The site considered here, on a DUF386 domain-containing protein from a Bacillota bacterium, poses a mixed chemical problem. Its strands and loops present hydrophobic side chains among acidic and basic ones, so a binder must cover nonpolar surface while accommodating charges of both signs. The structures and binding effects described here, however plausible, are only computational predictions.

Target sequence: MKETDVIIDHISRWREALGFISDEGQFYDYLCKALQCFPDEGAVPLGNKGAKALVSAYTPGKKETLWEAHRKYYDLQFLVSGQERIGWAPLKGLTEEIPYDEEKDIAFYRGTGDFFLFRKEYFILLSPDEGHQPGLFTPGQTPVKKIVIKIPVAHIR

Starting binder, an 82-residue minibinder: GLGRRLSPEDIDFLRKLARAVGNPPDMERKLRRVRTARDALAYFRELREIAEKGNPDRENLADALDNAFFRRFPEAEGFRRR

Computed backbone of the complex, before any changes:
Amino acid sequence: MKETDVIIDHISRWREALGFISDEGQFYDYLCKALQCFPDEGAVPLGNKGAKALVSAYTPGKKETLWEAHRKYYDLQFLVSGQERIGWAPLKGLTEEIPYDEEKDIAFYRGTGDFFLFRKEYFILLSPDEGHQPGLFTPGQTPVKKIVIKIPVAHIR
Amino acid sequence: GLGRRLSPEDIDFLRKLARAVGNPPDMERKLRRVRTARDALAYFRELREIAEKGNPDRENLADALDNAFFRRFPEAEGFRRR
Repeated sequence: MKETDVIIDHISRWREALGFISDEGQFYDYLCKALQCFPDEGAVPLGNKGAKALVSAYTPGKKETLWEAHRKYYDLQFLVSGQERIGWAPLKGLTEEIPYDEEKDIAFYRGTGDFFLFRKEYFILLSPDEGHQPGLFTPGQTPVKKIVIKIPVAHIR
Repeated sequence: GLGRRLSPEDIDFLRKLARAVGNPPDMERKLRRVRTARDALAYFRELREIAEKGNPDRENLADALDNAFFRRFPEAEGFRRR
């Protein structure tokens, strides 16, 4: 019905927003621990069904750019600290500019969409049918500590 | 070789790569000085460095840019850095 509606909410509303995801509790537990102690940057497996956490810290400074999208994973993006602008758009309204790279699971698109202030303790869930522009500049910017949980599409019903 | 003069389509391709990493400052001005495949490689190396530092999914973006660039500029393949 509303498969292209963006899911964005505060972690306190986790169950209402993400309760439909298989094994979502392990992702919640991981993020809650990360709020207490931010883990080392890098990529780590999460659970035993192919999900992984990408941990990064950076200062958002990108201007609006091409949209990116993935085909093998959903992105569950979560800010532990800081803020950035993030763009969202249904992929069907975008035009492919750089072809899909199978090894890296990414393609790039041009077009228009919506932009949000993405703040600490919020998550956004991005499906393969949605393009996004992360890491965009905000006035008064501070360093961002972000975790992206890559959830295989086979995981989500 | 690396002395090959670039077509307008080659320049447009480099502009697309710059957009993928967020239109970094001065890259359009620098693009006006790009004339050969050697220039394109130097230009791309700057973009790749930016992609490595600023992307939350940094490993995938930088590697995807490598694949796209060297597909377009195969004469530069011997200078690929990993």

In the starting model, binder helix 1 meets target T65, L66 and E97, helix 4 meets target D101, K104 and F108, and a loop before helix 4 touches target Y58. All substitutions are in the binder. Each variant is compared with the parent sequence, meaning the best design up to that point.

The variant A20G, R58Q, N67Q scores below the parent sequence, and its placement on the target is uncertain. Glycine removes the methyl group that binder A20 rests against target L66 and may loosen helix 1. Glutamine lengthens the amide with which binder N67 hydrogen-bonds to target D101, while binder R58 has no stable contact to lose.

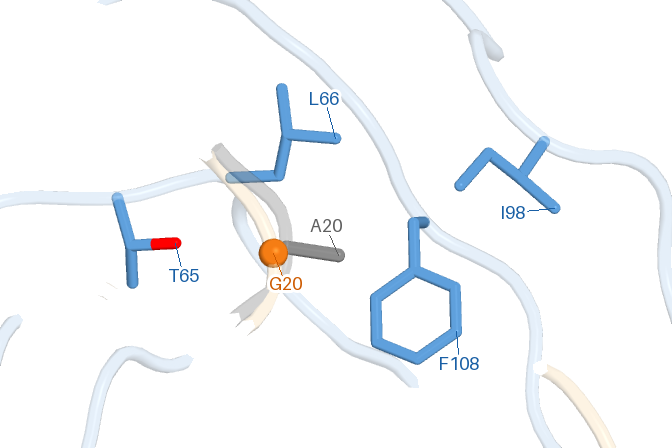
A20G, overlaid on the parent pose near target T65 and L66, with the old side chain gray, the new one orange and target residues blue. Dashes in these pictures mark polar contacts in a single prediction; the text follows the consensus of the predictions, so the two can differ.

With K16M, R19Y and A20V, predicted affinity falls and no reliable pose emerges. The set removes the positive charges of binder K16 and R19 beside target E97, including the R19 salt bridge. It also puts a branched side chain where alanine meets target L66.

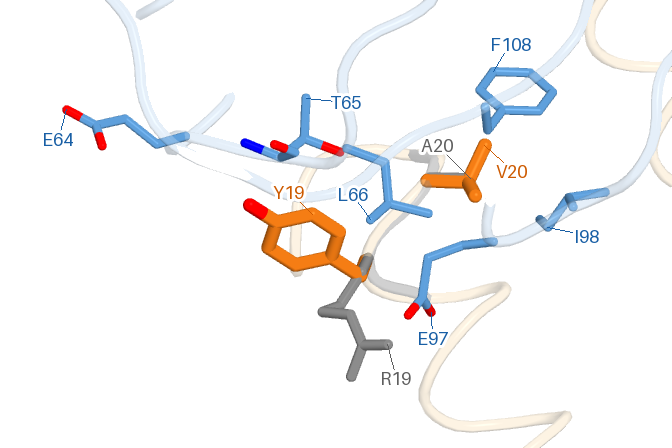
R19Y and A20V, overlaid on the parent pose near target T65, L66 and E97.

L17K, P56Q and D57E together underperform in silico, leaving the binding mode unresolved. Binder L17 and D57 only graze target I98 and L54, respectively, but the ring of binder P56 lies against target Y58. Glutamine may forfeit both that contact and the loop's rigidity.

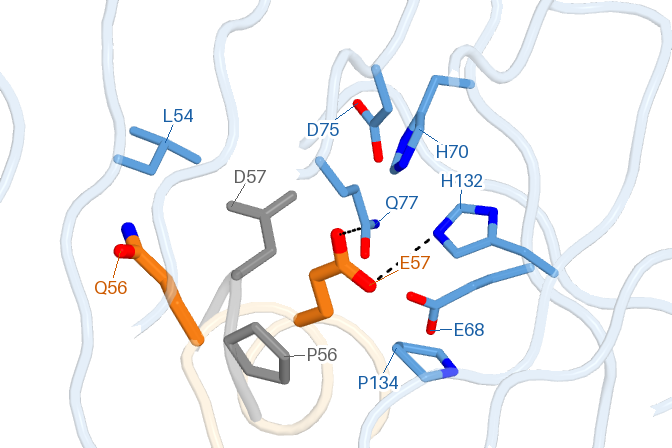
D57E and P56Q, with target L54, E68 and P134.

The combination L17I, D57L, N60Q is a poorer predicted binder, with no dependable pose. Leucine at binder position 57 might be expected to suit nearby target L54, but any benefit is hidden. The accompanying substitutions reshape helix 1 and lengthen binder N60, which sits against target K104.

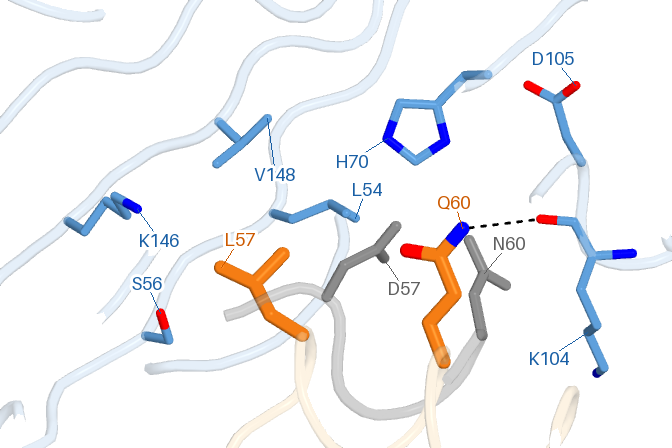
D57L and N60Q, with target L54, K104 and K146.

For R19G, A20Y and D63E, predicted affinity falls and the model cannot place the binder with confidence. Glycine strips away the side chain that binder R19 offers target L66 and E97, and tyrosine may crowd the space alanine occupies. Glutamate preserves the charge that pairs binder D63 with target K104.

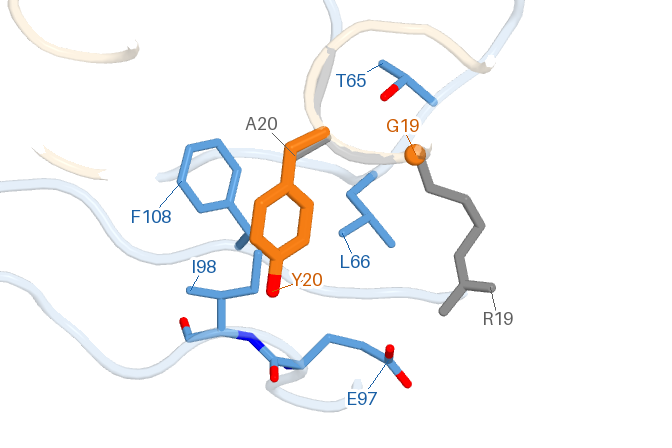
A20Y and R19G, overlaid on the parent pose near target T65, L66 and E97.

A20P, V21T and A64T yield a variant that scores below the parent sequence and lacks a well-defined pose. Proline probably distorts helix 1 where the backbone of binder A20 hydrogen-bonds to target T65. The threonines add polar, branched side chains near target T65 and D101.

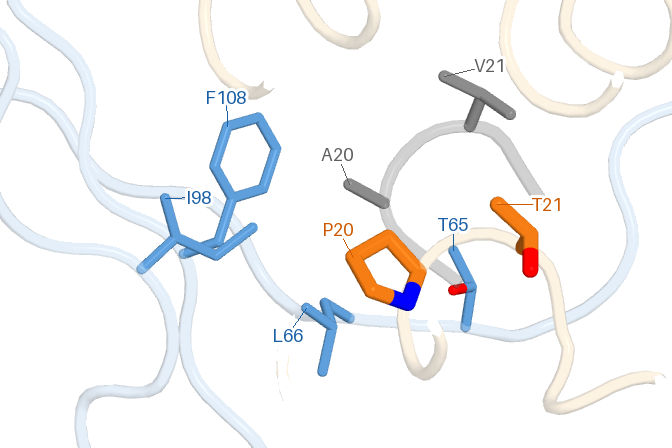
A20P and V21T, with target T65, L66 and I98.

The variant K16H, D63R, N67K underperforms in silico, and its orientation is uncertain. Arginine turns the salt bridge between binder D63 and target K104 into a likely repulsion, while histidine weakens the positive charge beside target E97. Binder K67 could in principle pair with target D101, but no such pairing is established.

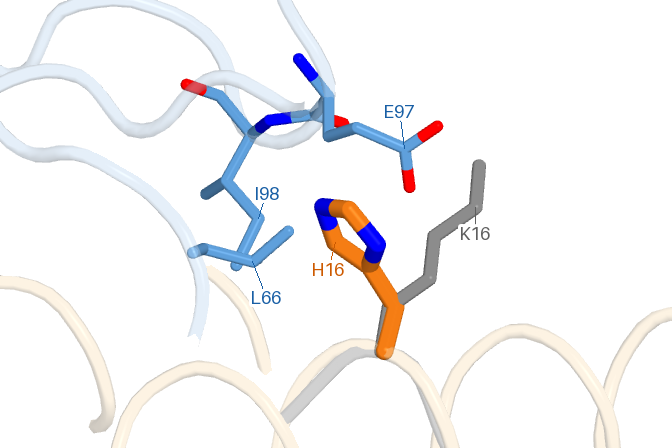
K16H, overlaid on the parent pose near target E97 and I98.

Substituting K16R, R58H and A64K gives a poorer predicted binder with no settled pose. Binder position 16 keeps its charge, and position 58 has no persistent contact. Lysine may be too long for the place where binder A64 meets target D101, despite the complementary charge.

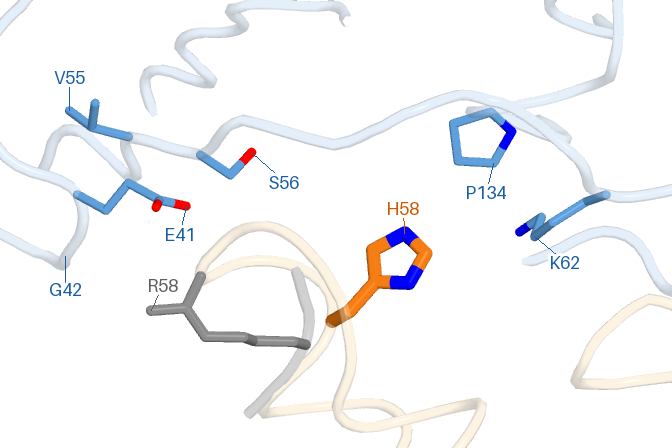
R58H, overlaid on the parent pose near target E41, S56 and K62.

Predicted affinity with L17K, D57N and E59L falls, and the complex is not reliably modelled. These binder positions touch the target lightly or not at all, so the contacts do not explain the result. Replacing leucine with lysine might disturb the binder's own fold.

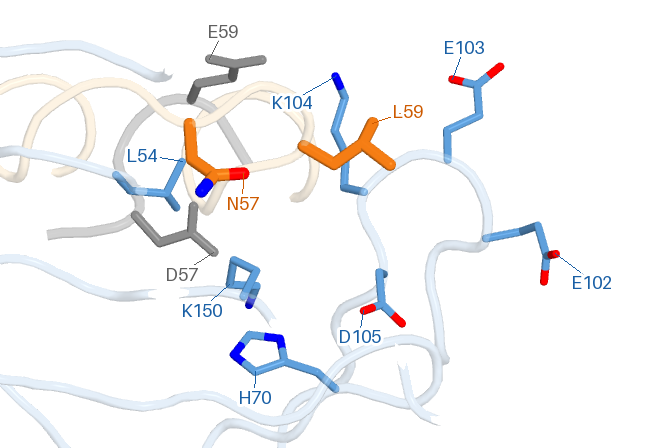
D57N and E59L, overlaid on the parent pose near target L54, K104 and D105.

The variant N60Y, L61Y, A64F scores below the parent sequence, without a trustworthy pose. The original binder residues lie against target K104, F108 and D101, respectively. Aromatic rings at all of these positions may be too bulky for helix 4 to seat.

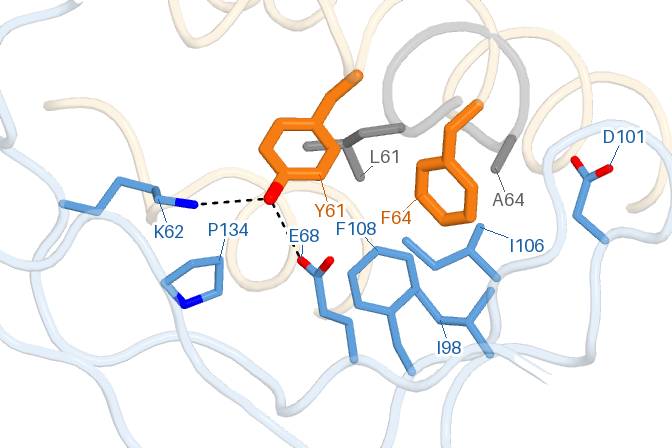
A64F and L61Y, with target D101, I106 and F108.

With R19I, L61K and D63E, predicted affinity rises sharply. Binder K61 keeps leucine's contact with target F108 and adds a salt bridge to target E68, despite the nearby positive charge of target K62. Lysine plausibly suits this spot because it combines a hydrocarbon stem with a charged tip.

Binder I19 gives up the salt bridge to target E97 and the bond to T65, but retains side-chain contact and a backbone hydrogen bond with L66. Binder E63 maintains the salt bridge to target K104. Elsewhere, binder P56, D57 and L65 gain contacts with target V148, L54 and F108, respectively. No single substitution can be credited, and all are carried into the new parent sequence.

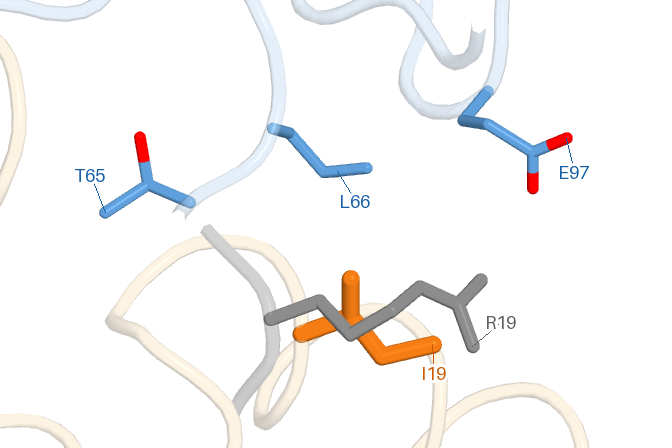
R19I, with target T65, L66 and E97.

The variant F44Q, N55W, F79Y outperforms the parent sequence in silico. Binder W55 lies against target K62, replacing asparagine's contact with P134 and hydrogen bond to K146. An indole ring offers a broad face to a lysine side chain, which may help here.

The interface also shifts. The backbones of binder V21 and I50 now hydrogen-bond to target K62, binder P56 trades target K146 and V148 for P134, and binder I19 loses its backbone bond to target L66. Binder positions 44 and 79 make no lasting target contact, but could act through the fold. This variant becomes the parent sequence.

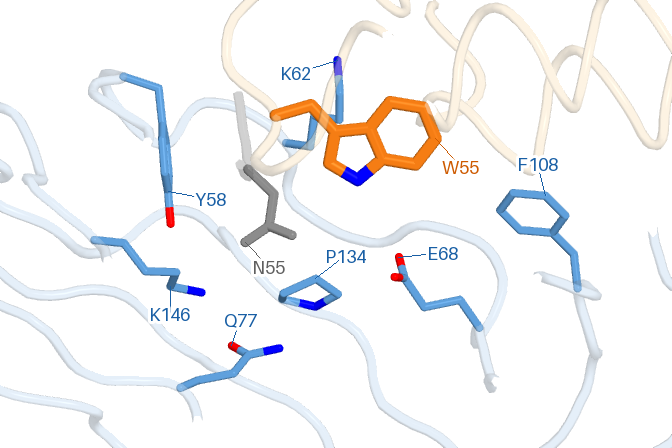
N55W, with target K62, F108, P134 and K146.

I50V, D57E and K61H produce a poorer predicted binder. Binder H61 still touches target E68 and I106 and reaches F108, but a hydrogen bond replaces the salt bridge to E68. Binder E57 gains contact with target L54 and a salt bridge to K150, yet approaches the acidic E68 and D75. The backbone bonds from binder positions 21 and 50 to target K62 disappear. These losses and repulsions appear to outweigh the gains.

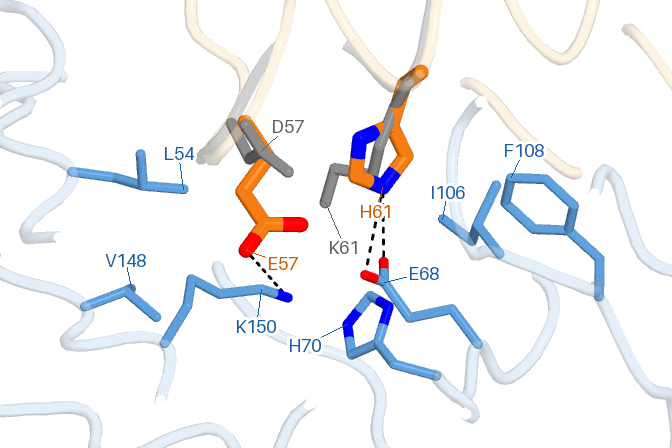
K61H and D57E, with target E68, F108 and K150.

The variant I19K, D39E, R72H scores above the parent sequence. Binder K19 stays against target L66 and restores the backbone hydrogen bond to it, while binder K61 regains contact with target F108. Since arginine and isoleucine have also supported that bond, it probably depends on helix placement more than on a particular side chain.

Binder E39 and H72 make no consistent target contact. Salt bridges from binder K16 to target E97 and from binder R58 to target E41 are lost, as is the bond from binder V21 to target K62, so the contacts only partly explain the gain. These substitutions join the parent sequence.

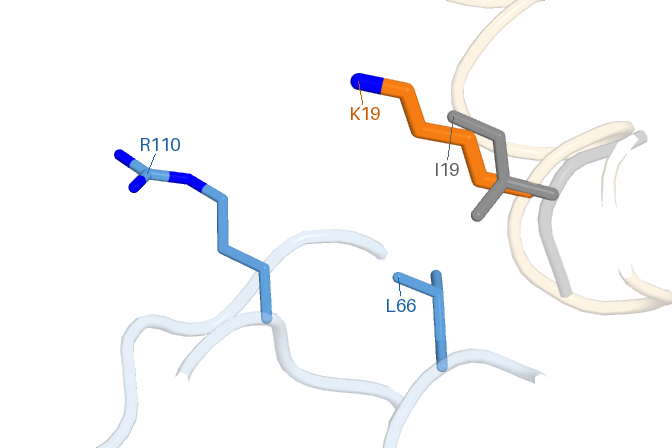
I19K, with target L66 and R110.

With V21D, P56I and N60E, predicted affinity falls steeply and the pose becomes uncertain. Isoleucine replaces the binder proline nestled against target Y58, P134 and G135. Glutamate removes the amide with which binder N60 can donate a hydrogen bond to the backbone of target K104. Aspartate adds a helix-disfavoring charge near target K62 and T65.

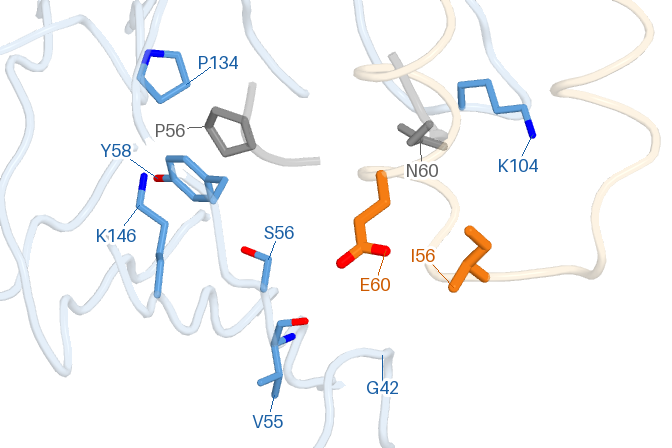
P56I and N60E, overlaid on the parent pose near target Y58, K104 and P134.

The set K16R, R58V, N60E underperforms in silico. Binder R16 adds a hydrogen bond to the backbone of target E97, while binder V58 loses arginine's light contact with target A57 and Y58. Binder E60 loses the bond to the target K104 backbone and only brushes that residue, and binder K61 slips away from target F108. The neutral amide thus seems more useful here than a charge complementary to lysine.

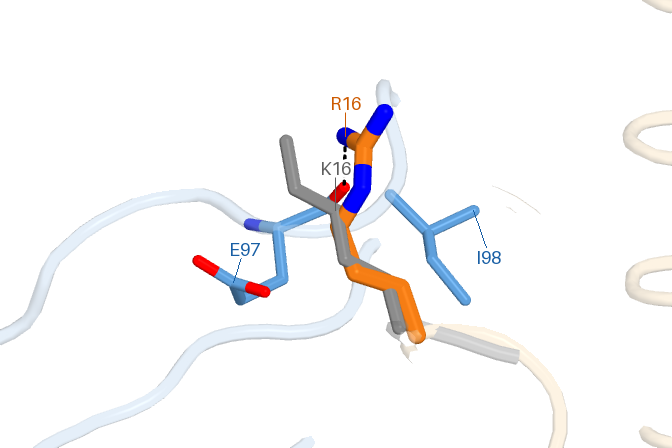
K16R, with target E97 and I98.

V21L, P56Q and N67P make a much poorer predicted binder, with no credible pose. Binder position 56 loses its proline ring, and position 21 grows beside target K62 and T65. Proline at binder position 67 removes the hydrogen bond to target D101 and probably disrupts helix 4.

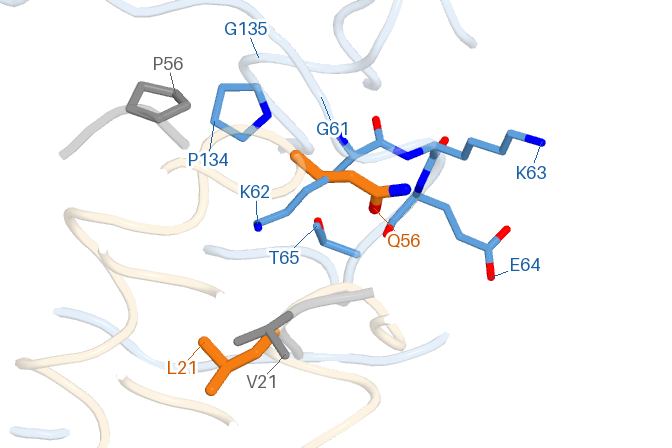
P56Q and V21L, overlaid on the parent pose near target K62, T65 and P134.

The best design overall is the I19K, D39E, R72H variant. It is a far better predicted binder than the start, and its interface is modelled with confidence. Relative to the start, it carries R19K, D39E, F44Q, N55W, L61K, D63E, R72H and F79Y.

Final sequence: GLGRRLSPEDIDFLRKLAKAVGNPPDMERKLRRVRTAREALAYQRELREIAEKGWPDRENKAEALDNAFFRHFPEAEGYRRR

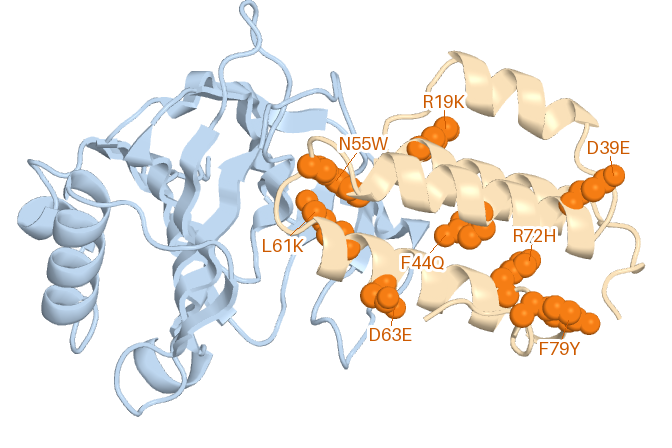
The whole final complex, with the target pale blue, the binder pale orange and side chains that differ from the start as orange spheres.

The predictions favor a binder that combines nonpolar contact with well-placed polar groups, although each preference is inferred from grouped substitutions. On helix 4, they favor lysine at position 61, spanning target I106 and F108 and pairing with E68, and leucine at 65 against F108. Target K104 is best met by asparagine at binder position 60, an acidic residue at 63 and a small one at 64, and target D101 by asparagine at 67.

In the preceding binder loop, they favor tryptophan at 55 against target K62, T65 and F108, and proline at 56 against target Y58, P134 and G135. The backbones of binder I50 and K53 hold target K62. On helix 1, they favor lysine at 16 beside target E97, with lysine at 19 and alanine at 20 against target L66.

The predictions disfavor replacing binder A20 or P56, putting proline into either contact helix, and crowding helix 4 with aromatic rings. They also argue against an acid at binder position 60, a positive charge at 63, and a longer acid at 57 that approaches target E68 and D75.